Mutations in a minibinder against a Eubacteriales helix-turn-helix domain

The target was a helix-turn-helix domain from Eubacteriales.

Target sequence: MLTELGKYLRKLRIDNGQLLKDMADILGISSANLSAVENGKRKPQYKMIQDIIHHYCLNDEEQDELWDAYAITREEVSLSLENATDKRRDVGLAFARQFDELSSKQMDDILKILHKKP

Starting binder sequence: MQEYYRYMRGEVDEADTAEEFVRLYISVSATRKLHQKKLAAGRADGSMSPRQLAERAKFIDQLGGLLVYIRRKAEAVAGVGDAELDRLVRALQ

Structure prediction before any mutation:
């Protein structure tokens, strides 16, 4: 079964006229390893996403879509607090601690806030 | 483009085995080929502005420089000369 990341990577190869081996060479891994990641038999690593972004020189939109596909495939989301302001750090930590306990109403309210531009 | 060079230079500087240098060489070579193909296509179909063409051409040249850097590090760090590196790269093709 092809994962969301696998669908993204396959489309990227098609758009660039590449075979699986071509992308595997770029990533410095075997074709078997890349295939296993795409089919969900091996978990994708954060470094693989960074490698794709850099080697293919993805623009911001392409990067966002790639990170979304990665997050869906990993079933997790990560927030970096590097260089975060105190307030940004507090928000991130509170969210991480409380995520599994958010009510449906709280989630709706959070989405309303995030869908409004600051 | 500057982010790529910085990113990859770090990878090369951390490598210390023949296998690592071979994989890096293959990776940067494949990346250069990808962008050479994209440059040729963008020039032919007019989809890239003169500025975009120049920027990609400069990036392709920088990748060439990085390939040279990988060869020098492979020899200095792992004792792998140009002939041996070429043989190992070909063997993994």
């Amino acid at each position: 079964m092809l994962t969301e990341l696998g669908k993204y990577l396959r489309k990227l190869r098609i758009d660039n006229g590449q075979l699986l081996k071509d992308m595997a060479d770029i990533l410095g891994i075997s074709s078997a390893n890349l295939s296993a990641v795409e089919n969900g038999k091996r978990k994708p690593q954060y470094k693989m996403i960074q490698d794709i972004i850099h080697h293919y020189c993805l623009n911001d939109e392409e990067q966002d879509e790639l990170w979304d596909a990665y997050a869906i495939t990993r079933e997790e989301v990560s927030l970096s607090l590097e260089n975060a302001t105190d307030k940004r750090r507090d928000v991130g930590l509170a969210f991480a601690r409380q995520f599994d306990e958010l009510s449906s109403k709280q989630m709706d309210d959070i989405l309303k806030i995030l869908h409004k531009k600051p | 483009m500057q982010e790529y060079y910085r990113y990859m230079r770090g990878e090369v500087d951390e490598a210390d085995t023949a296998e690592e240098f071979v994989r890096l060489y293959i990776s940067v070579s494949a990346t250069r080929k990808l962008h050479q193909k994209k440059l040729a296509a963008g020039r032919a179909d007019g989809s890239m502005s003169p500025r975009q063409l120049a920027e990609r051409a400069k990036f392709i040249d920088q990748l060439g420089g990085l390939l040279v850097y990988i060869r020098r590090k492979a020899e200095a760090v792992a004792g792998v000369g140009d002939a041996e590196l070429d043989r190992l790269v070909r063997a993994l093709q």

All structures and outcomes described here came from computational predictions, and no affinity was measured.

The first round combined E3H and Q93W, which together were expected to enhance affinity. In the binder's first helix, His3 only grazed target His54, as Glu3 had. At the C-terminus, Gln93 had made marginal contact with target Lys21, whereas Trp93 formed a hydrogen bond to target Asp25. An indole NH is a suitable donor for a carboxylate, so this bond may have helped, but neither mutation was tested alone. Both were carried forward in the running best.

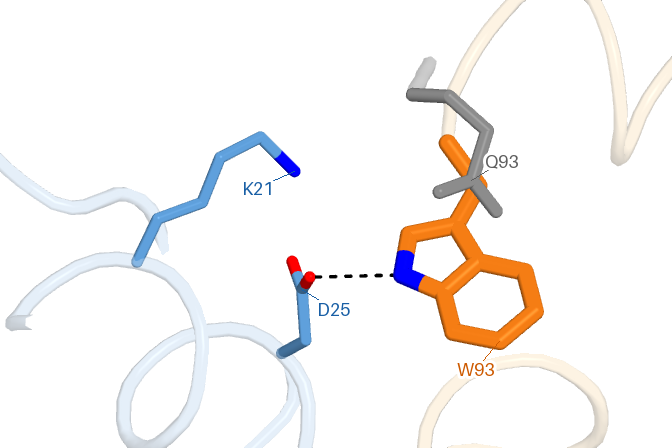
Q93W near target Lys21 and Asp25, with the old side chain in gray, the new one in orange and target residues in blue. In every panel, a dashed line is a polar contact in that particular model; the discussion ignores those that don't recur across predictions.

Round 2 paired Y7W with I26H and was expected to reduce affinity sharply. Tyr7, in the binder's first helix, had rested against target Gln50, Asp51 and His54 while hydrogen bonding to Asp51. The bulkier Trp7 lay against Asp51, His54 and His55, without that bond or the Gln50 contact. In the second helix, His26 met target Asp25 much as the binder's Ile26 had. Binder Ser27 also lost its packing against target Ile26, and Trp93 its bond to Asp25. Both mutations were discarded.

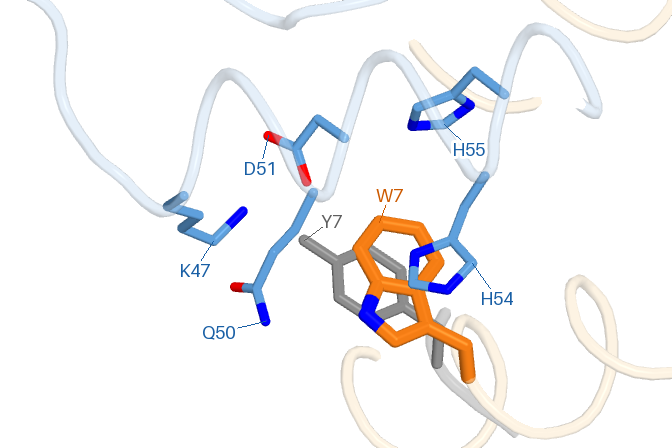
Y7W beside target Lys47, Gln50, Asp51, His54 and His55.

A large drop in affinity was also expected from Y7E with T31N in round 3. No reliable binding arrangement was predicted, so the new contacts could not be read. Glutamate would have replaced the ring of Tyr7 with a negative charge near target Asp51, and asparagine removed the second-helix threonine that had touched and hydrogen bonded to target His55. Either change could have been responsible, and neither was kept.

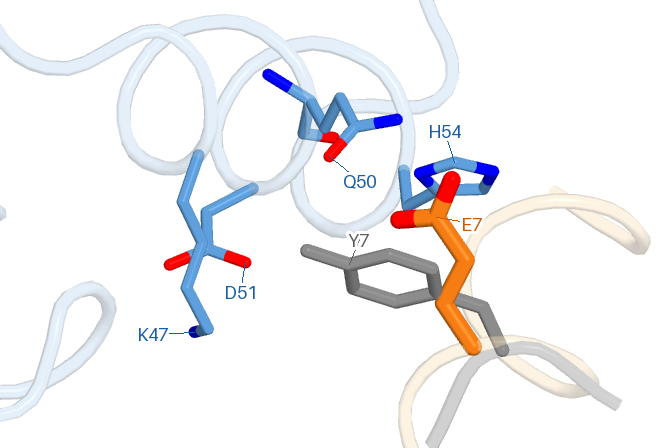
Y7E, with the variant overlaid on the earlier design's pose, near target Lys47, Gln50, Asp51 and His54.

Round 4 introduced Y7R and R23L, a combination expected to reduce affinity. Although arginine can pair with aspartate, Arg7 formed no salt bridge to target Asp51 and retained only the contact with His54. Binder Glu11 also ended up near the like charge of Asp51. In the second helix, Leu23 brushed target Gly28 just as Arg23 had, which made the lost tyrosine contacts the likelier cause. The running best was unchanged.

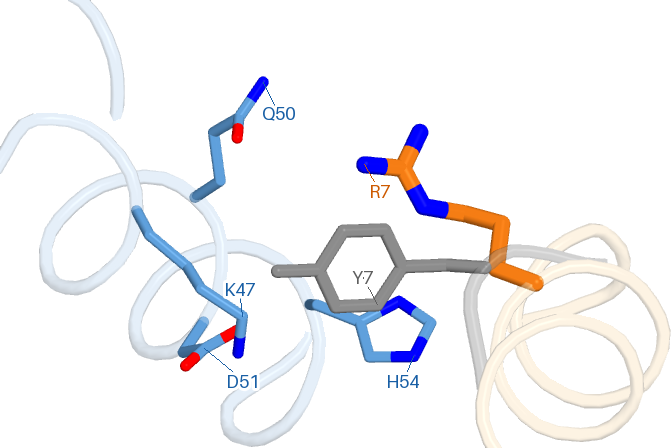
Y7R with target Lys47, Gln50, Asp51 and His54.

In round 5, Y4S was expected to enhance affinity greatly. Tyr4, in the first helix, had lain against target His54 and His55 and hydrogen bonded to His55. The much smaller Ser4 engaged His54 alone, touching it and bonding to both its side chain and its backbone. The gain came even though binder Glu11 moved close to target Asp51 and binder Ser27 lost its packing against target Ile26. Tyrosine may have been an awkward fit here, so the new bonds were not necessarily the cause. This design became the running best.

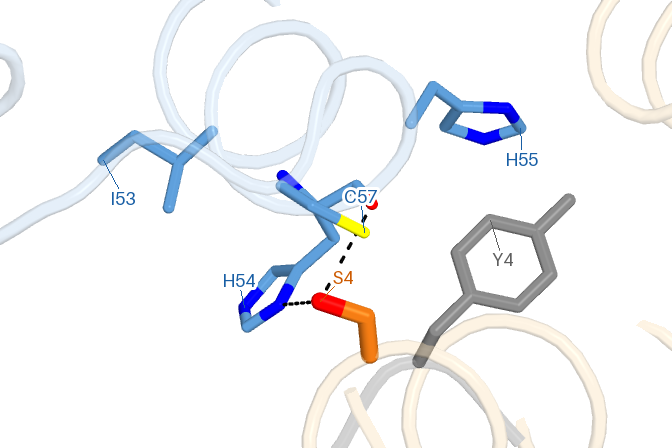
Y4S alongside target Ile53, His54, His55 and Cys57.

A30N, in round 6, was expected to leave affinity about the same. Ala30, in the second helix, had touched target Asp25 and Ile26, while the larger, polar Asn30 touched only Ile26. Binder Ser27 regained its packing against that isoleucine as binder Leu34 lost its own, and Trp93 traded packing against Asp25 for a backbone hydrogen bond to target Lys21. These changes appeared to offset one another, and Ala30 stayed.

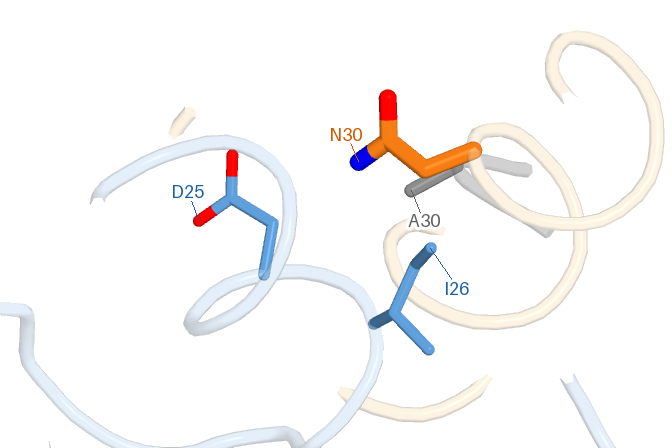
A30N next to target Asp25 and Ile26.

Round 7 tested Y7K with F59S, and affinity was expected to fall steeply. Like arginine, Lys7 contacted only target His54, giving up Gln50 and the bond to Asp51. In the third helix, Phe59 had covered target Cys57, but Ser59 made no lasting contact with the target. Removing the aromatic rings probably cost buried surface at both sites, though their shares could not be separated. The pair was dropped.

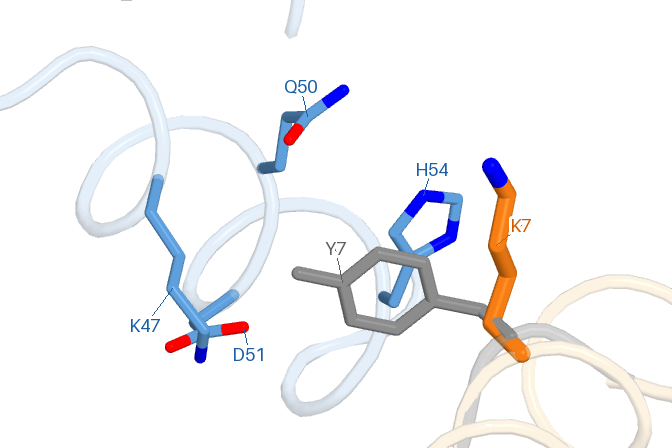
Y7K near target Lys47, Gln50, Asp51 and His54.

Little change in affinity was expected from E11Q in round 8. Glu11, in the first helix, formed a salt bridge with target Lys47 but also sat near the negative charge of target Asp51. Neutral Gln11 gave up both the attraction and the repulsion and hydrogen bonded to Asp51 instead. The exchange seemed roughly even, and the running best kept Glu11.

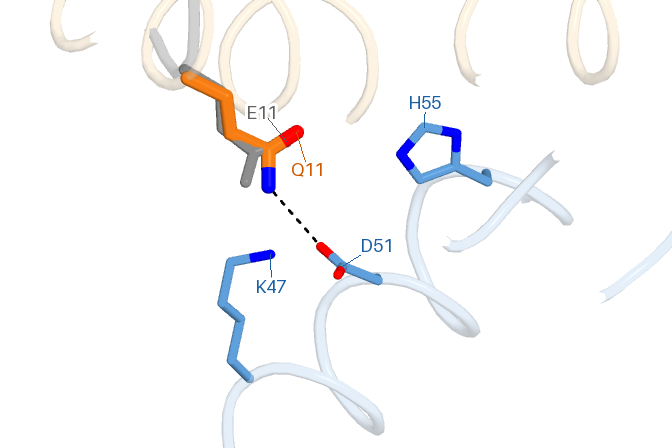
E11Q with target Lys47, Asp51 and His55.

Y7H and S27K, made together in round 9, were expected to reduce affinity. His7 kept a ring at the position but contacted only target His54. In the second helix, Ser27 had hydrogen bonded to the backbone of target Ile26. The longer Lys27 lost that bond, stretched along target Ile26, Leu27, Gly28 and His55, and formed a salt bridge with Asp51, at the price of approaching the positive Lys47. The added contacts may have been outweighed by that repulsion or by the loss of tyrosine. Neither mutation was retained.

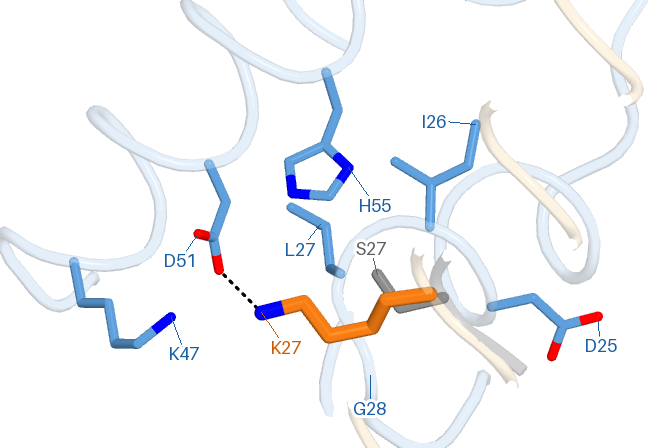
S27K among target Asp25, Ile26, Leu27, Gly28, Lys47, Asp51 and His55.

Round 10 tried E11A, with no appreciable effect expected on affinity. The short Ala11 had no steady contact with the target, so the bridge to target Lys47 disappeared along with the repulsion from Asp51. This suggested that the glutamate contributed little on balance. It remained in the running best.

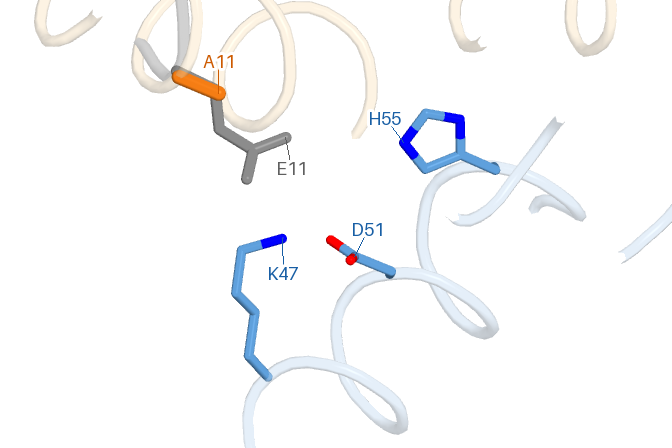
E11A opposite target Lys47, Asp51 and His55.

On its own in round 11, I26H was expected to leave affinity essentially unchanged. Histidine lay against target Asp25 as the binder's isoleucine had, and binder Trp93 again lost its bond to Asp25. That bond therefore seemed dispensable, which weakened it as an explanation for round 1. The result also pointed to Y7W as the main problem in round 2, although that round had Tyr4 in the background. I26H was not adopted.

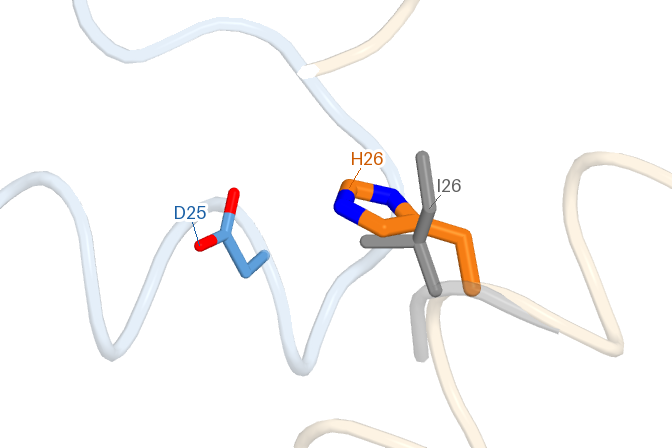
I26H beside target Asp25.

With S4A in round 12, affinity was expected to hold steady. Ala4 still touched target His54 but, lacking a hydroxyl, made none of serine's hydrogen bonds. The predicted gain in round 5 thus probably owed more to removing tyrosine than to those bonds. Ser4 was retained.

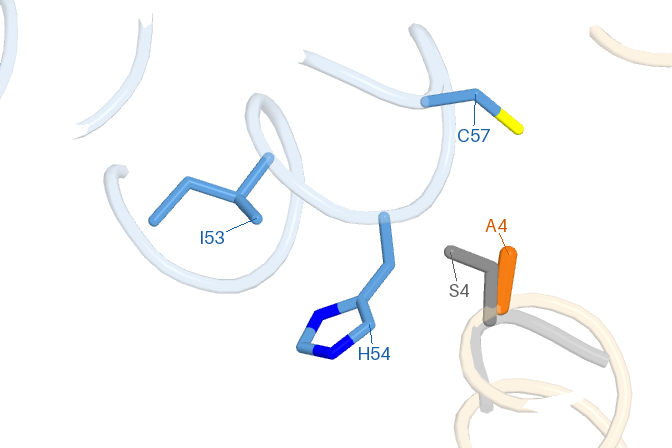
S4A near target Ile53, His54 and Cys57.

Round 13 made E11N, for which affinity was expected to be much as before. Asn11, neutral and shorter than glutamate, lost the salt bridge and only skimmed target Lys47 and Asp51. As with glutamine and alanine, removing the opposing charge interactions appeared to make little net difference. The running best stood.

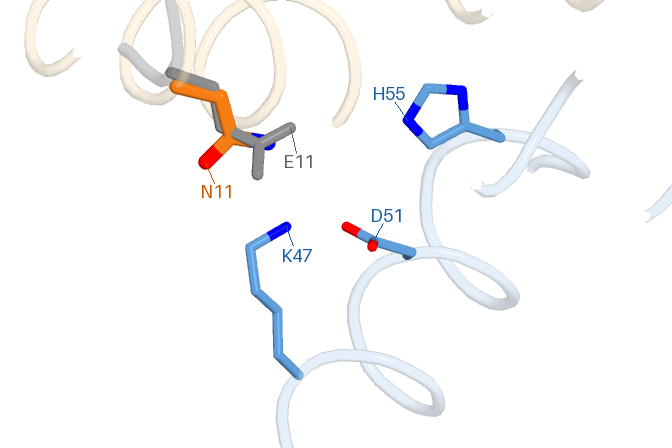
E11N with target Lys47, Asp51 and His55.

The pairing of S4H and M8T in round 14 was expected to reduce affinity. His4 replaced serine's bonds to target His54 with a pattern like that of Tyr4, lying against His54 and His55 and bonding to His55. One helical turn along, binder Met8 had rested against target His55, which the shorter, branched Thr8 scarcely reached. Either change might have been the cause, and both were set aside.

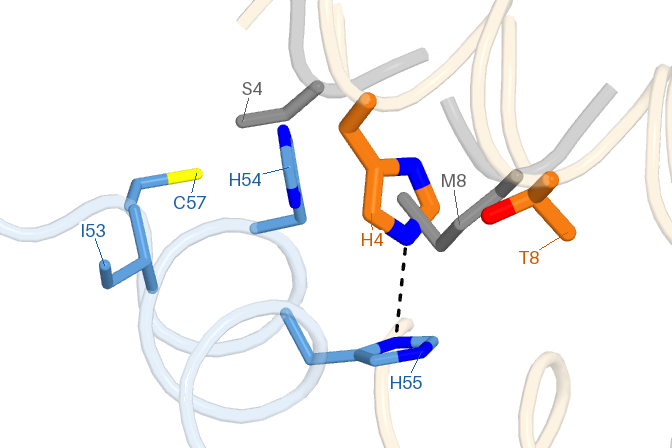
S4H and M8T beside target Ile53, His54, His55 and Cys57.

In round 15, M8E was expected to reduce affinity severely. Glu8 made no stable contact where methionine had met target His55, and the binder shifted on the target. Binder Ser4 lost a hydrogen bond to target His54, while Tyr7 lost both its Gln50 contact and its bond to Asp51. The long, nonpolar methionine probably helped seat the first helix in a way that a charged side chain could not. Met8 stayed.

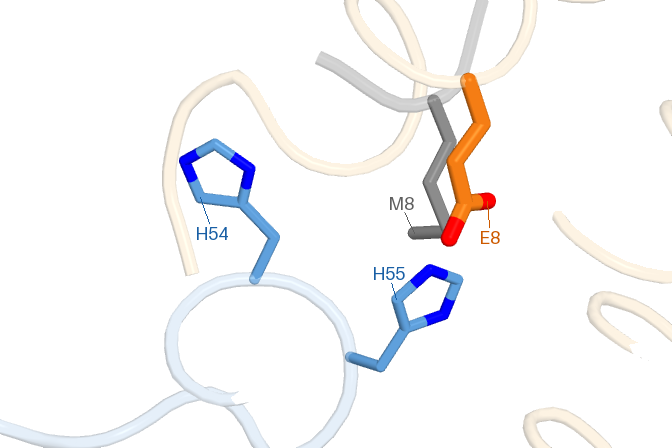
M8E near target His54 and His55.

Round 16 tested S4H alone, and no real change in affinity was expected. This time His4 lay against target Ile53, His54 and Cys57 and hydrogen bonded to His54. Position 4 could therefore accept a ring, and size alone did not explain why tyrosine fared poorly. M8T became the likelier cause of the decline in round 14, possibly in part by letting His4 turn toward His55. The running best kept serine.

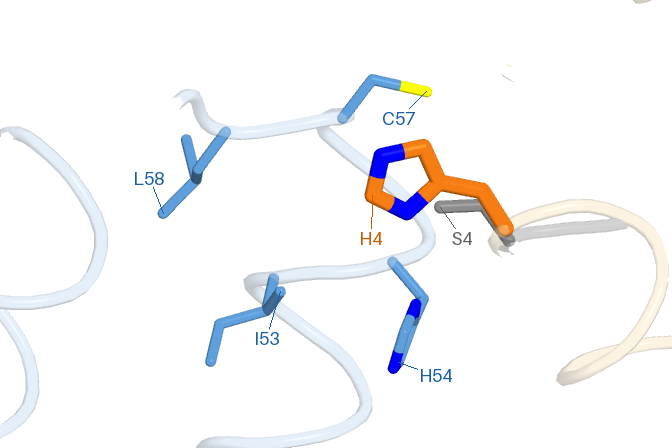
S4H with target Ile53, His54, Cys57 and Leu58.

The best design overall was the one from round 5, carrying E3H, Y4S and Q93W. Its interface was predicted with confidence, and it was expected to have much higher affinity than the starting binder.

Final binder sequence: MQHSYRYMRGEVDEADTAEEFVRLYISVSATRKLHQKKLAAGRADGSMSPRQLAERAKFIDQLGGLLVYIRRKAEAVAGVGDAELDRLVRALW

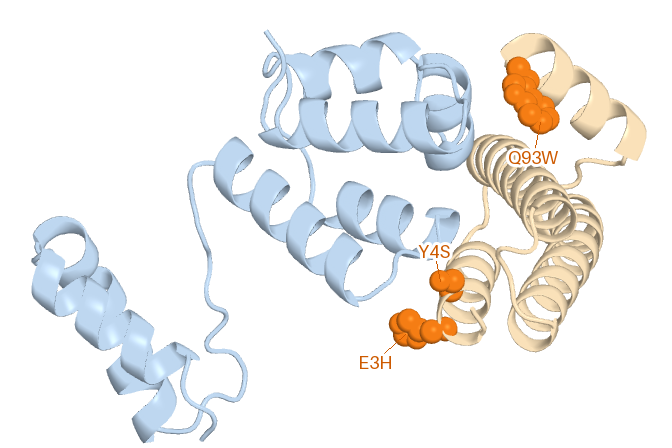
The final complex, with the target in pale blue, the binder in pale orange and side chains that differ from the start as orange spheres.

Taken together, the predictions favored a binder whose first helix fitted closely against target Gln50, Asp51, His54 and His55. At binder position 7 they favored tyrosine, which combined ring packing with a hydrogen bond to Asp51. Every design with Trp, Glu, Arg, Lys or His there fared worse, although each also carried another mutation. At position 8 they favored methionine against His55, with glutamate clearly disfavored and threonine probably so. Position 4, beside His54, accepted Ser, Ala or His, and tyrosine was the residue to avoid.

Binder Thr31 against target His55 and Phe59 against target Cys57 were reasonable to preserve, though neither was changed alone, and His3 and Trp93 were favored only as a pair. The predictions were largely indifferent to Glu, Gln, Ala or Asn at binder position 11, Ile or His at 26, and Ala or Asn at 30. They gave little reason to pursue a salt bridge to target Lys47 at the expense of the fit around Asp51, His54 and His55.